# Mutating a minibinder against a SiaC family protein

The target was a SiaC family regulatory phosphoprotein domain-containing protein, and the binder was a three-helix miniprotein of 63 residues.

Target sequence: MEKIYIEPTRYTPEIYLDPDKGIISLKGKSYPENTFEFYEPIMKWIKEYSKNPKDTTTVNMEIVYFNSSTSKLFFNLLDILDEMRDKSKVIVNWIYDKENENAKEAGEDFVEDFPEMDIRLVEKDSLND

Starting binder: HESRAELRARRSALLKEFARLAIQQGDKVAMNIARELQSKLDNGKMNASDAAQARDFIEDLKQ

Structure prediction before any mutation:
Amino acid sequence: MEKIYIEPTRYTPEIYLDPDKGIISLKGKSYPENTFEFYEPIMKWIKEYSKNPKDTTTVNMEIVYFNSSTSKLFFNLLDILDEMRDKSKVIVNWIYDKENENAKEAGEDFVEDFPEMDIRLVEKDSLND
Amino acid sequence: HESRAELRARRSALLKEFARLAIQQGDKVAMNIARELQSKLDNGKMNASDAAQARDFIEDLKQ
Repeated sequence: MEKIYIEPTRYTPEIYLDPDKGIISLKGKSYPENTFEFYEPIMKWIKEYSKNPKDTTTVNMEIVYFNSSTSKLFFNLLDILDEMRDKSKVIVNWIYDKENENAKEAGEDFVEDFPEMDIRLVEKDSLND
Repeated sequence: HESRAELRARRSALLKEFARLAIQQGDKVAMNIARELQSKLDNGKMNASDAAQARDFIEDLKQ
């Protein structure tokens, strides 16, 4: 499988998918004009990776602001990762600023809906810029 | 020590500025975000994180 890197934009996150290191990283803002179209190659990659994953898979999600369609997409992504746990130790880091109550609530919803997954709510105390 | 009415008025002014900048720049994505945030305000569901989001986009649009 090949690595994927997508540069961030004002409205879409940076994407880093590394099959050799077992890293799935999303960082930034997610307001794509077409959520399905933007995430399709990422979801295809994750589904293919899940067939023969590394012994450990680390998922880093640091999404500052996102729309409801992205939120629904993230539940689908987590479904794939939850199913992959029979083949890989999956660690999901949901990274949010302590003052970002929308991101915090989304992370809590993920933990509630996926109680068997190792989802870590990683609160940042940004010095802010 | 801001009242509910003062907070709502301040957030309404914030969203007007955000919408003005989005329209001024023809930024369709920003315009959609502004409409969604206005809906939250109108329904009493806008929170501090939504307000911070609006401020961050305003600052970004000014650059």

The site lay mostly on loops. There the target offered aromatic rings (Tyr11, Tyr31, Tyr65), positive charges (Arg10, Lys29), negative charges (Glu33, Glu99, Glu101) and neutral polar groups (Asn67, Ser68, Asn100, Asn102).

All structures and binding effects here were computed, and none were measured. Each variant was made from the working design, meaning the best so far, initially the starting binder. Residues belong to the binder unless identified as the target's.

## 1. H1R+N47S

Predicted affinity after H1R+N47S turned out far lower. His1, at the N-terminus, had made no lasting target contact, while loop residue Asn47 had hydrogen-bonded to target Asn102. Serine is shorter but can still form hydrogen bonds, and with no reliable model of the complex, the cause remained unclear.

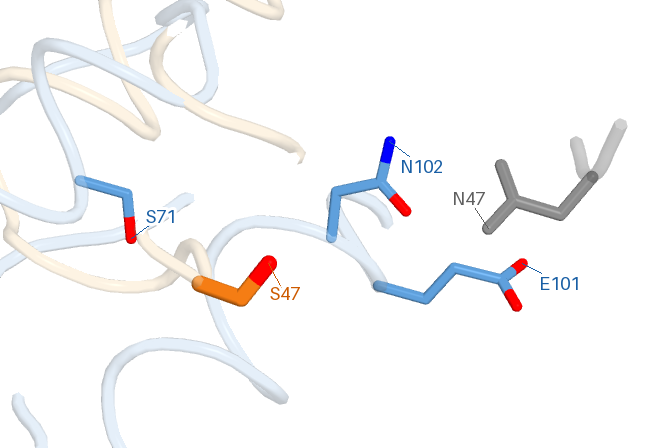
N47S overlaid on the earlier pose, with the old side chain gray, the new one orange, and target Ser71, Glu101 and Asn102 blue. Here and below, any dashes link polar atoms that lie close in one sampled model; some don't hold up in repeat predictions, and the text doesn't count them.

## 2. K28D+N47H

Introducing K28D+N47H gave much looser predicted binding, with no dependable pose. Lys28 in helix 2 had grazed target Glu33, so aspartate may have brought like charges together. Histidine also put a bulkier ring where Asn47 had bonded to target Asn102. Either could have contributed.

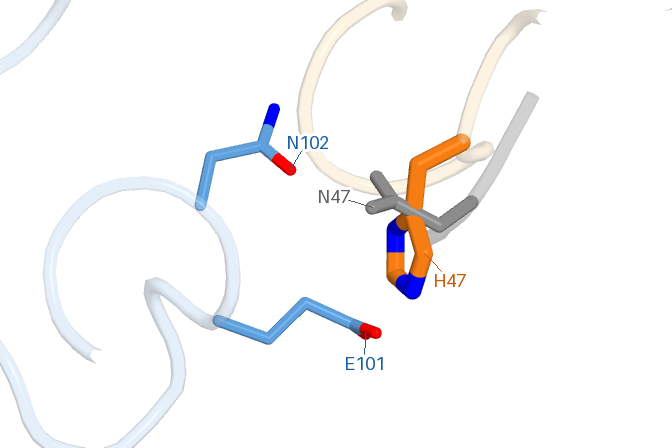
N47H overlaid on the earlier pose beside target Glu101 and Asn102.

## 3. D27Y+K40S

With D27Y+K40S, binding was expected to be far poorer. Loop residue Asp27 had formed a salt bridge with target Arg10, and both hydrogen-bonded to and rested against target Tyr11. Lys40 in helix 2 had only brushed target Asn102. Trading the compact acid for a large neutral ring seemed the likelier problem, although the variant could not be placed reliably.

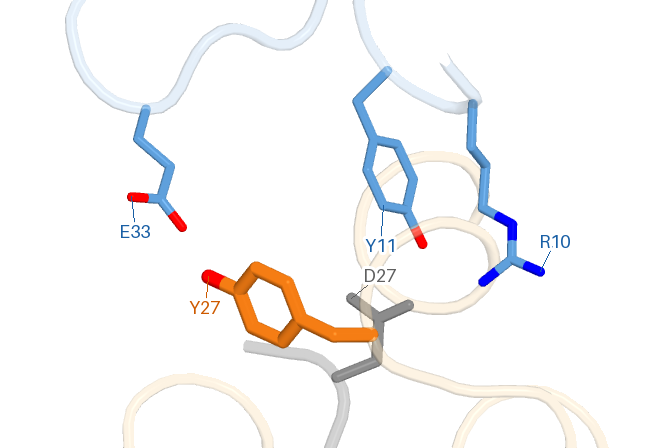
D27Y overlaid on the earlier pose near target Arg10, Tyr11 and Glu33.

## 4. V29Q+N47A

V29Q+N47A was predicted to be detrimental relative to the working design. Val29 in helix 2 had nestled against target Tyr11 and Glu33, a spot that may suit a small hydrophobe better than a longer, polar glutamine. Alanine also lacked the amide that Asn47 offered target Asn102. The resulting pose was uncertain.

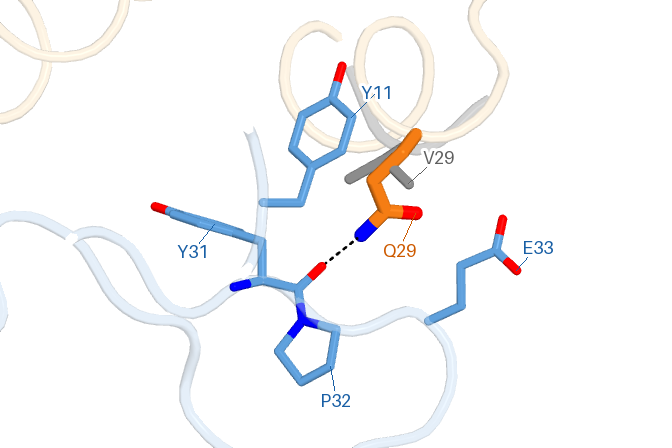
V29Q with target Tyr11, Tyr31, Pro32 and Glu33.

## 5. D27K+F57G

For D27K+F57G, the modelled interface bound far worse and had no trustworthy arrangement. Lysine reversed the charge that had paired with target Arg10, probably creating repulsion. Phe57 in helix 3 had lain against target Tyr11, Lys29 and Tyr31. Glycine left no side chain there and may also have weakened the helix.

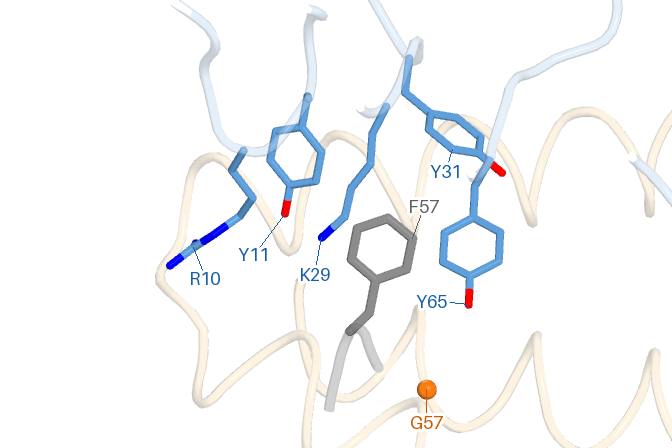
F57G overlaid on the earlier pose among target Arg10, Tyr11, Lys29, Tyr31 and Tyr65.

## 6. D50N+L61E

The D50N+L61E variant showed much poorer predicted binding. In helix 3, Asp50 had hydrogen-bonded to target Asn102, and Leu61 had skimmed target Arg10 and Tyr11. A neutral amide generally accepts hydrogen bonds less strongly than a carboxylate, and losing leucine might have disturbed the binder's own packing. No credible pose emerged to support either idea.

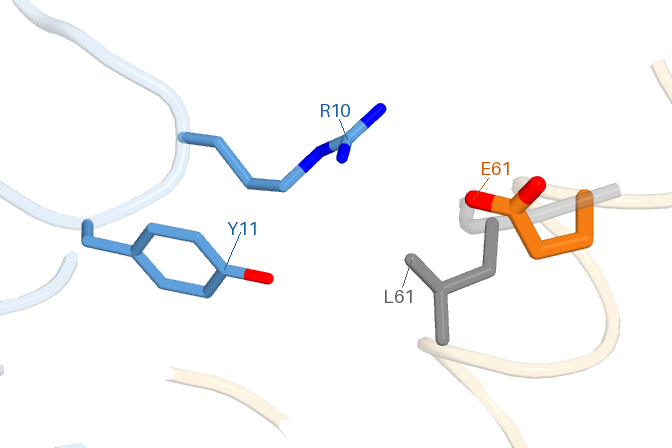
L61E overlaid on the earlier pose next to target Arg10 and Tyr11.

## 7. A52L+L61D

Computed affinity following A52L+L61D came out lower. Asp61 turned a marginal contact into a salt bridge with target Arg10, which also gained a hydrogen bond from Gln25. Ser49 picked up bonds to the target backbone at Glu101 and Asn102. Position 52 in helix 3 stayed peripheral, brushing target Tyr65 and now Glu99.

However, Phe57 lost its packing against target Tyr11, Lys29 and Tyr31. The new polar contacts apparently did not pay for the wider rearrangement.

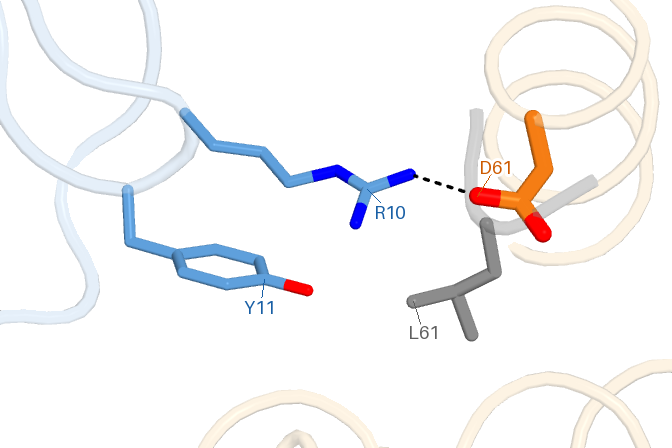
L61D with target Arg10 and Tyr11.

## 8. D50E+Q53I

Introducing D50E+Q53I loosened predicted binding. Glu50 kept the hydrogen bond to target Asn102. Ile53, in helix 3, still leaned on target Tyr65 but could not reproduce glutamine's hydrogen bond to target Tyr31. That missing bond was a plausible cause, though the longer acid at position 50 may have carried its own cost.

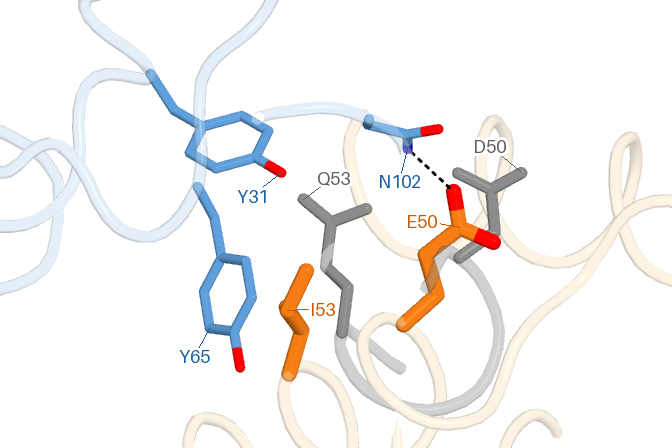
D50E+Q53I with target Tyr31, Tyr65 and Asn102.

## 9. D56G+F57M

With D56G+F57M, binding was expected to be much poorer, and the complex was poorly defined. Asp56 had hydrogen-bonded to target Tyr65 and packed against it. Glycine removed that side chain and probably made helix 3 less stable. Next door, flexible methionine replaced the ring facing target Tyr11, Lys29 and Tyr31, and the two effects could not be separated.

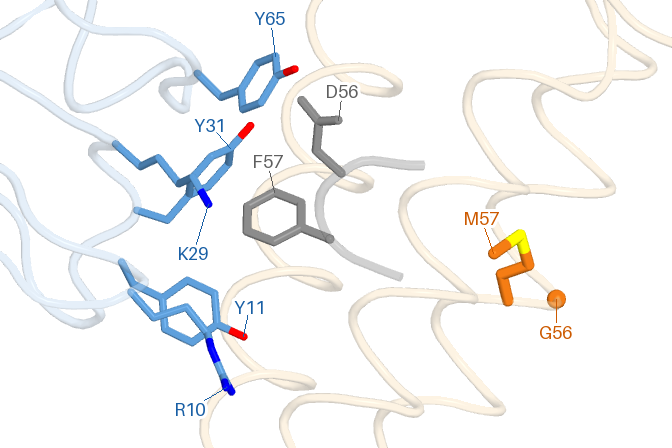
D56G+F57M overlaid on the earlier pose near target Arg10, Tyr11, Lys29, Tyr31 and Tyr65.

## 10. D27E+D56N

D27E+D56N was predicted to be strongly detrimental, leaving no convincing pose. Both mutations were chemically conservative: one lengthened the acid that met target Arg10 and Tyr11, and the other neutralized the acid beside target Tyr65. This suggested that reach at position 27, charge at position 56, or both mattered.

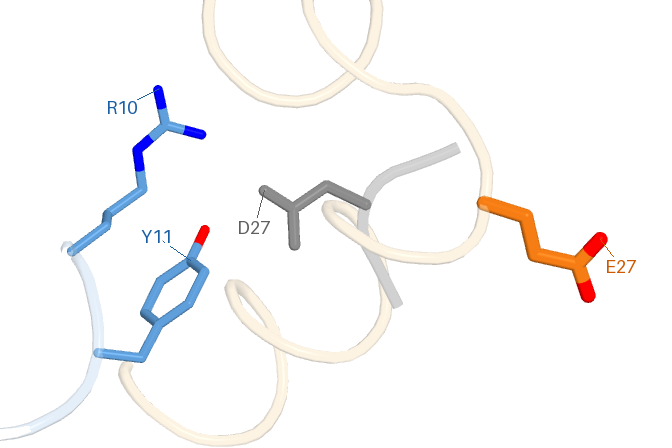
D27E overlaid on the earlier pose beside target Arg10 and Tyr11.

## 11. N47R+Q53D

For N47R+Q53D, the modelled interface bound far worse. Arginine was much larger than the asparagine that had bonded to target Asn102. Aspartate was charged and shorter than Gln53, so it may have fallen short of target Tyr31 and Tyr65. The pose was too doubtful to confirm either explanation.

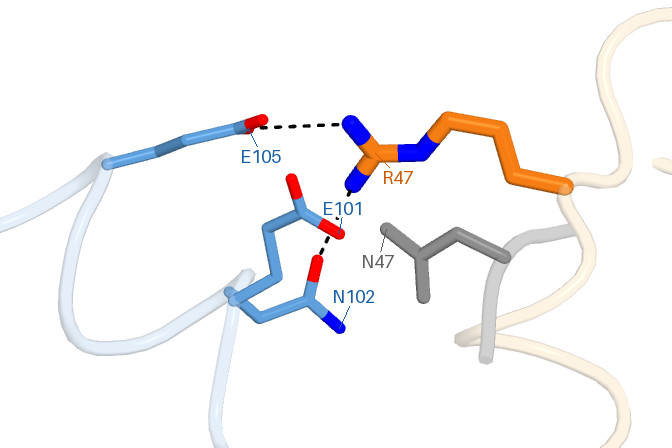
N47R with target Glu101, Asn102 and Glu105.

## 12. Q38K+F57V

The Q38K+F57V variant showed better predicted binding and replaced the starting binder as the working design. Position 38 in helix 2 had no persistent target contact before or after. Val57 gave up phenylalanine's packing against target Tyr11, Lys29 and Tyr31, keeping only a light touch on the first.

Elsewhere, Lys28 now packed against target Glu33 and formed a salt bridge with it, Ser49 bonded to the backbone of target Asn102, and Asp56 lost its hydrogen bond to target Tyr65. The smaller valine may have let the binder settle differently, but neither mutation was tested alone.

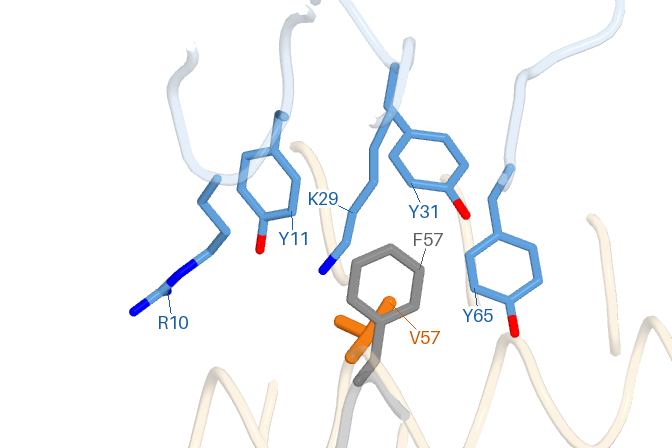
F57V among target Arg10, Tyr11, Lys29, Tyr31 and Tyr65.

## 13. S49E+D60E

Predicted affinity after S49E+D60E turned out far lower, with no reliable placement. In helix 3, Ser49 had bonded to the backbone of target Asn102, a close approach that glutamate might crowd while adding charge near the target's Glu99 and Glu101. Asp60 had formed a salt bridge with target Lys29 and met target Arg10 through packing and a backbone hydrogen bond. An extra methylene could have upset that geometry.

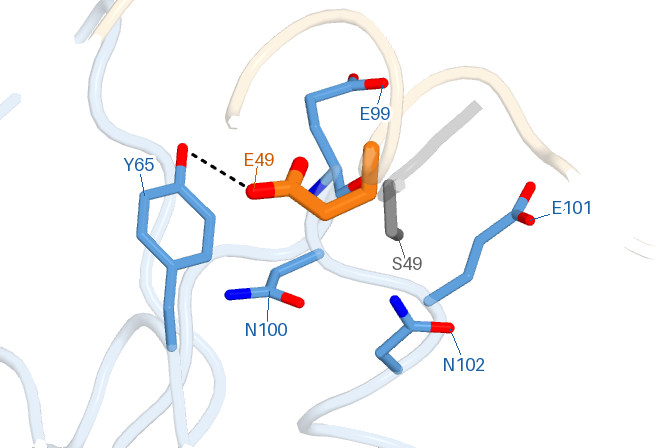
S49E with target Tyr65, Glu99, Asn100, Glu101 and Asn102.

## 14. R11F+M46Y

Introducing R11F+M46Y gave tighter predicted binding, and both mutations were carried forward. Neither position 11 in helix 1 nor loop position 46 held a consistent target contact in either design. The aromatic side chains may have steadied the binder's fold, but the contacts did not explain the gain.

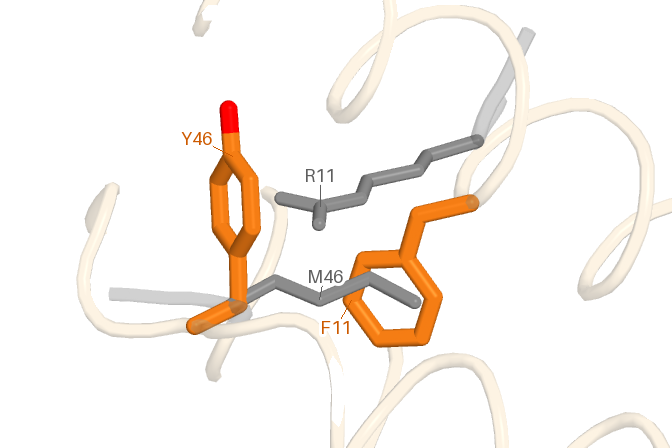
R11F+M46Y, with no target residue close enough to be drawn.

## 15. A52E+Q53K

With A52E+Q53K, binding was expected to be far poorer, and the pose became unreliable. Gln53 had hydrogen-bonded to target Tyr31 while lying against both that ring and target Tyr65. Lysine replaced its neutral donor and acceptor groups with a charged donor, perhaps a poor match. Glutamate added another charge where Ala52 had just reached target Tyr65.

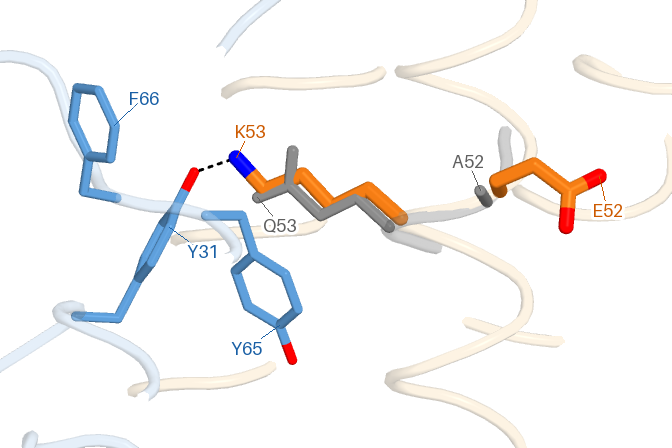
A52E+Q53K with target Tyr31, Tyr65 and Phe66.

## 16. F18L+N47S

F18L+N47S was predicted to be roughly neutral and was not kept. Position 18 in helix 1 made no sustained target contact either way. Ser47 preserved the hydrogen bond to target Asn102 but lost asparagine's packing against target Glu101. Ser49 traded packing with target Asn100 and a bond to target Asn102 for packing with the latter and a bond to the backbone of target Glu101.

Serine was therefore tolerable here. The earlier drop with H1R+N47S may have reflected H1R or the different background.

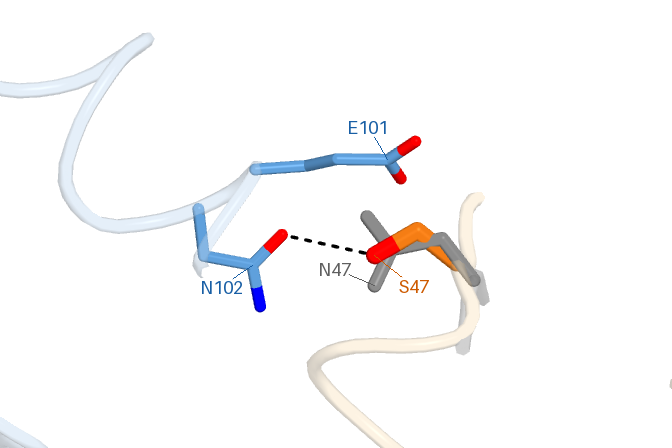
N47S with target Glu101 and Asn102.

## 17. Q25D+E36L

For Q25D+E36L, the modelled interface bound far worse and lacked a dependable geometry. Glu36 in helix 2 had hydrogen-bonded to target Ser68, which leucine's side chain cannot do. Gln25 in helix 1 had only grazed target Arg10, so the lost bond seemed the likelier cause, although aspartate also tends to weaken helices.

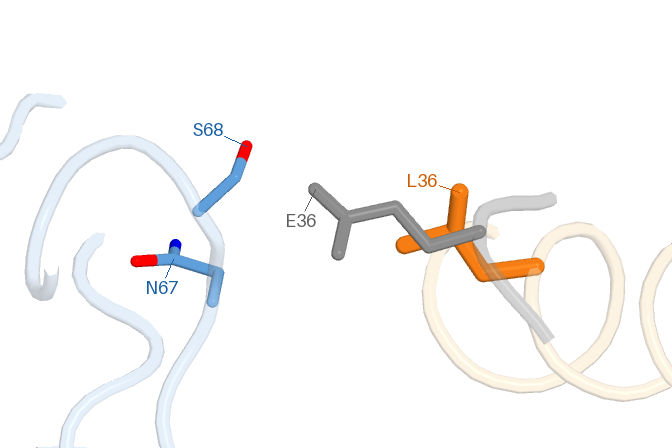
E36L with target Asn67 and Ser68.

## 18. A19I+Q24E

The A19I+Q24E variant showed better predicted binding and became the working design. Both positions lay in helix 1, without stable target contacts before or after. The one contact gained was Glu36 packing against target Asn67. Isoleucine's bulk or glutamate's charge may have adjusted the helices indirectly, but neither could be credited alone.

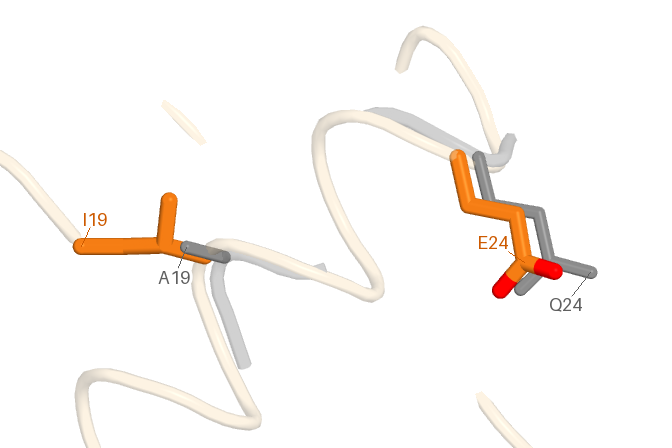
A19I+Q24E, with no target residue near enough to appear.

## 19. E36D+A52G

Computed affinity following E36D+A52G came out far lower. Glu36 had rested against target Asn67 and hydrogen-bonded to both the backbone and side chain of target Ser68. Asp36 lost all of this and merely brushed target Tyr31, suggesting that the same charge on a shorter arm was insufficient.

Gly52 kept alanine's faint contact with target Tyr65 but may have loosened helix 3. Asp56 lost a salt bridge to target Lys29, while it and the Gln53 backbone gained hydrogen bonds to target Tyr65.

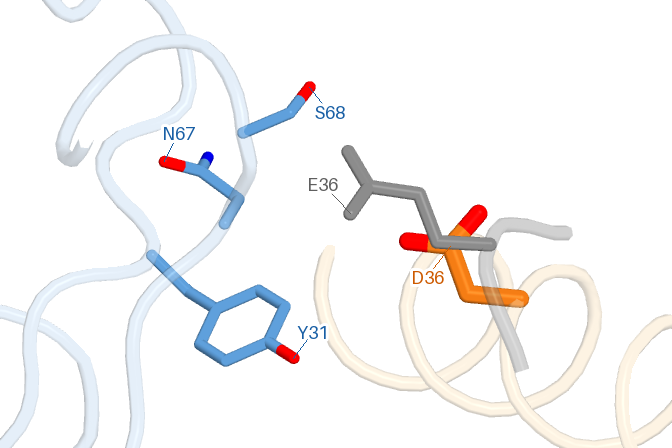
E36D with target Tyr31, Asn67 and Ser68.

## The final design and what the target wants

The best design was variant 18, carrying R11F+A19I+Q24E+Q38K+M46Y+F57V. It was predicted to bind far better than the start, with a confidently modelled interface.

Final sequence: HESRAELRARFSALLKEFIRLAIEQGDKVAMNIARELKSKLDNGKYNASDAAQARDVIEDLKQ

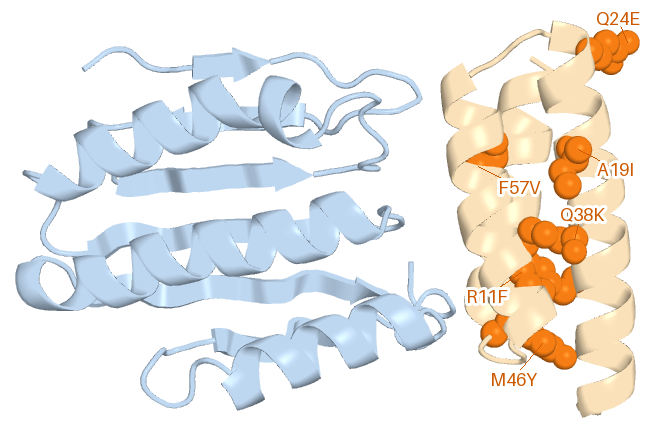
The final complex, with the target pale blue, the binder pale orange, and side chains that differ from the start as orange spheres.

The predictions favored a small hydrophobic patch supported by well-placed polar groups. Val29 and Ile33 covered target Tyr11 and Tyr31, while the neutral amide of Gln53 bonded to target Tyr31 and lay against target Tyr65. Charges were complementary: Asp27 paired with target Arg10, Asp56 and Asp60 with target Lys29, and Lys28 with target Glu33. The longer acid Glu36 reached target Asn67 and Ser68, and compact polar residues at 47, 49 and 50 bonded to target Asn102.

Because mutations came in pairs, rules for single positions remained inferences. Still, the predictions argued against resizing the acids at 27, 36 and 60, removing interface charges, replacing Gln53, enlarging Ser49 or putting glycine in helix 3. They favored keeping that network and making changes around it, with a compact valine at 57 and new side chains at positions away from direct contact.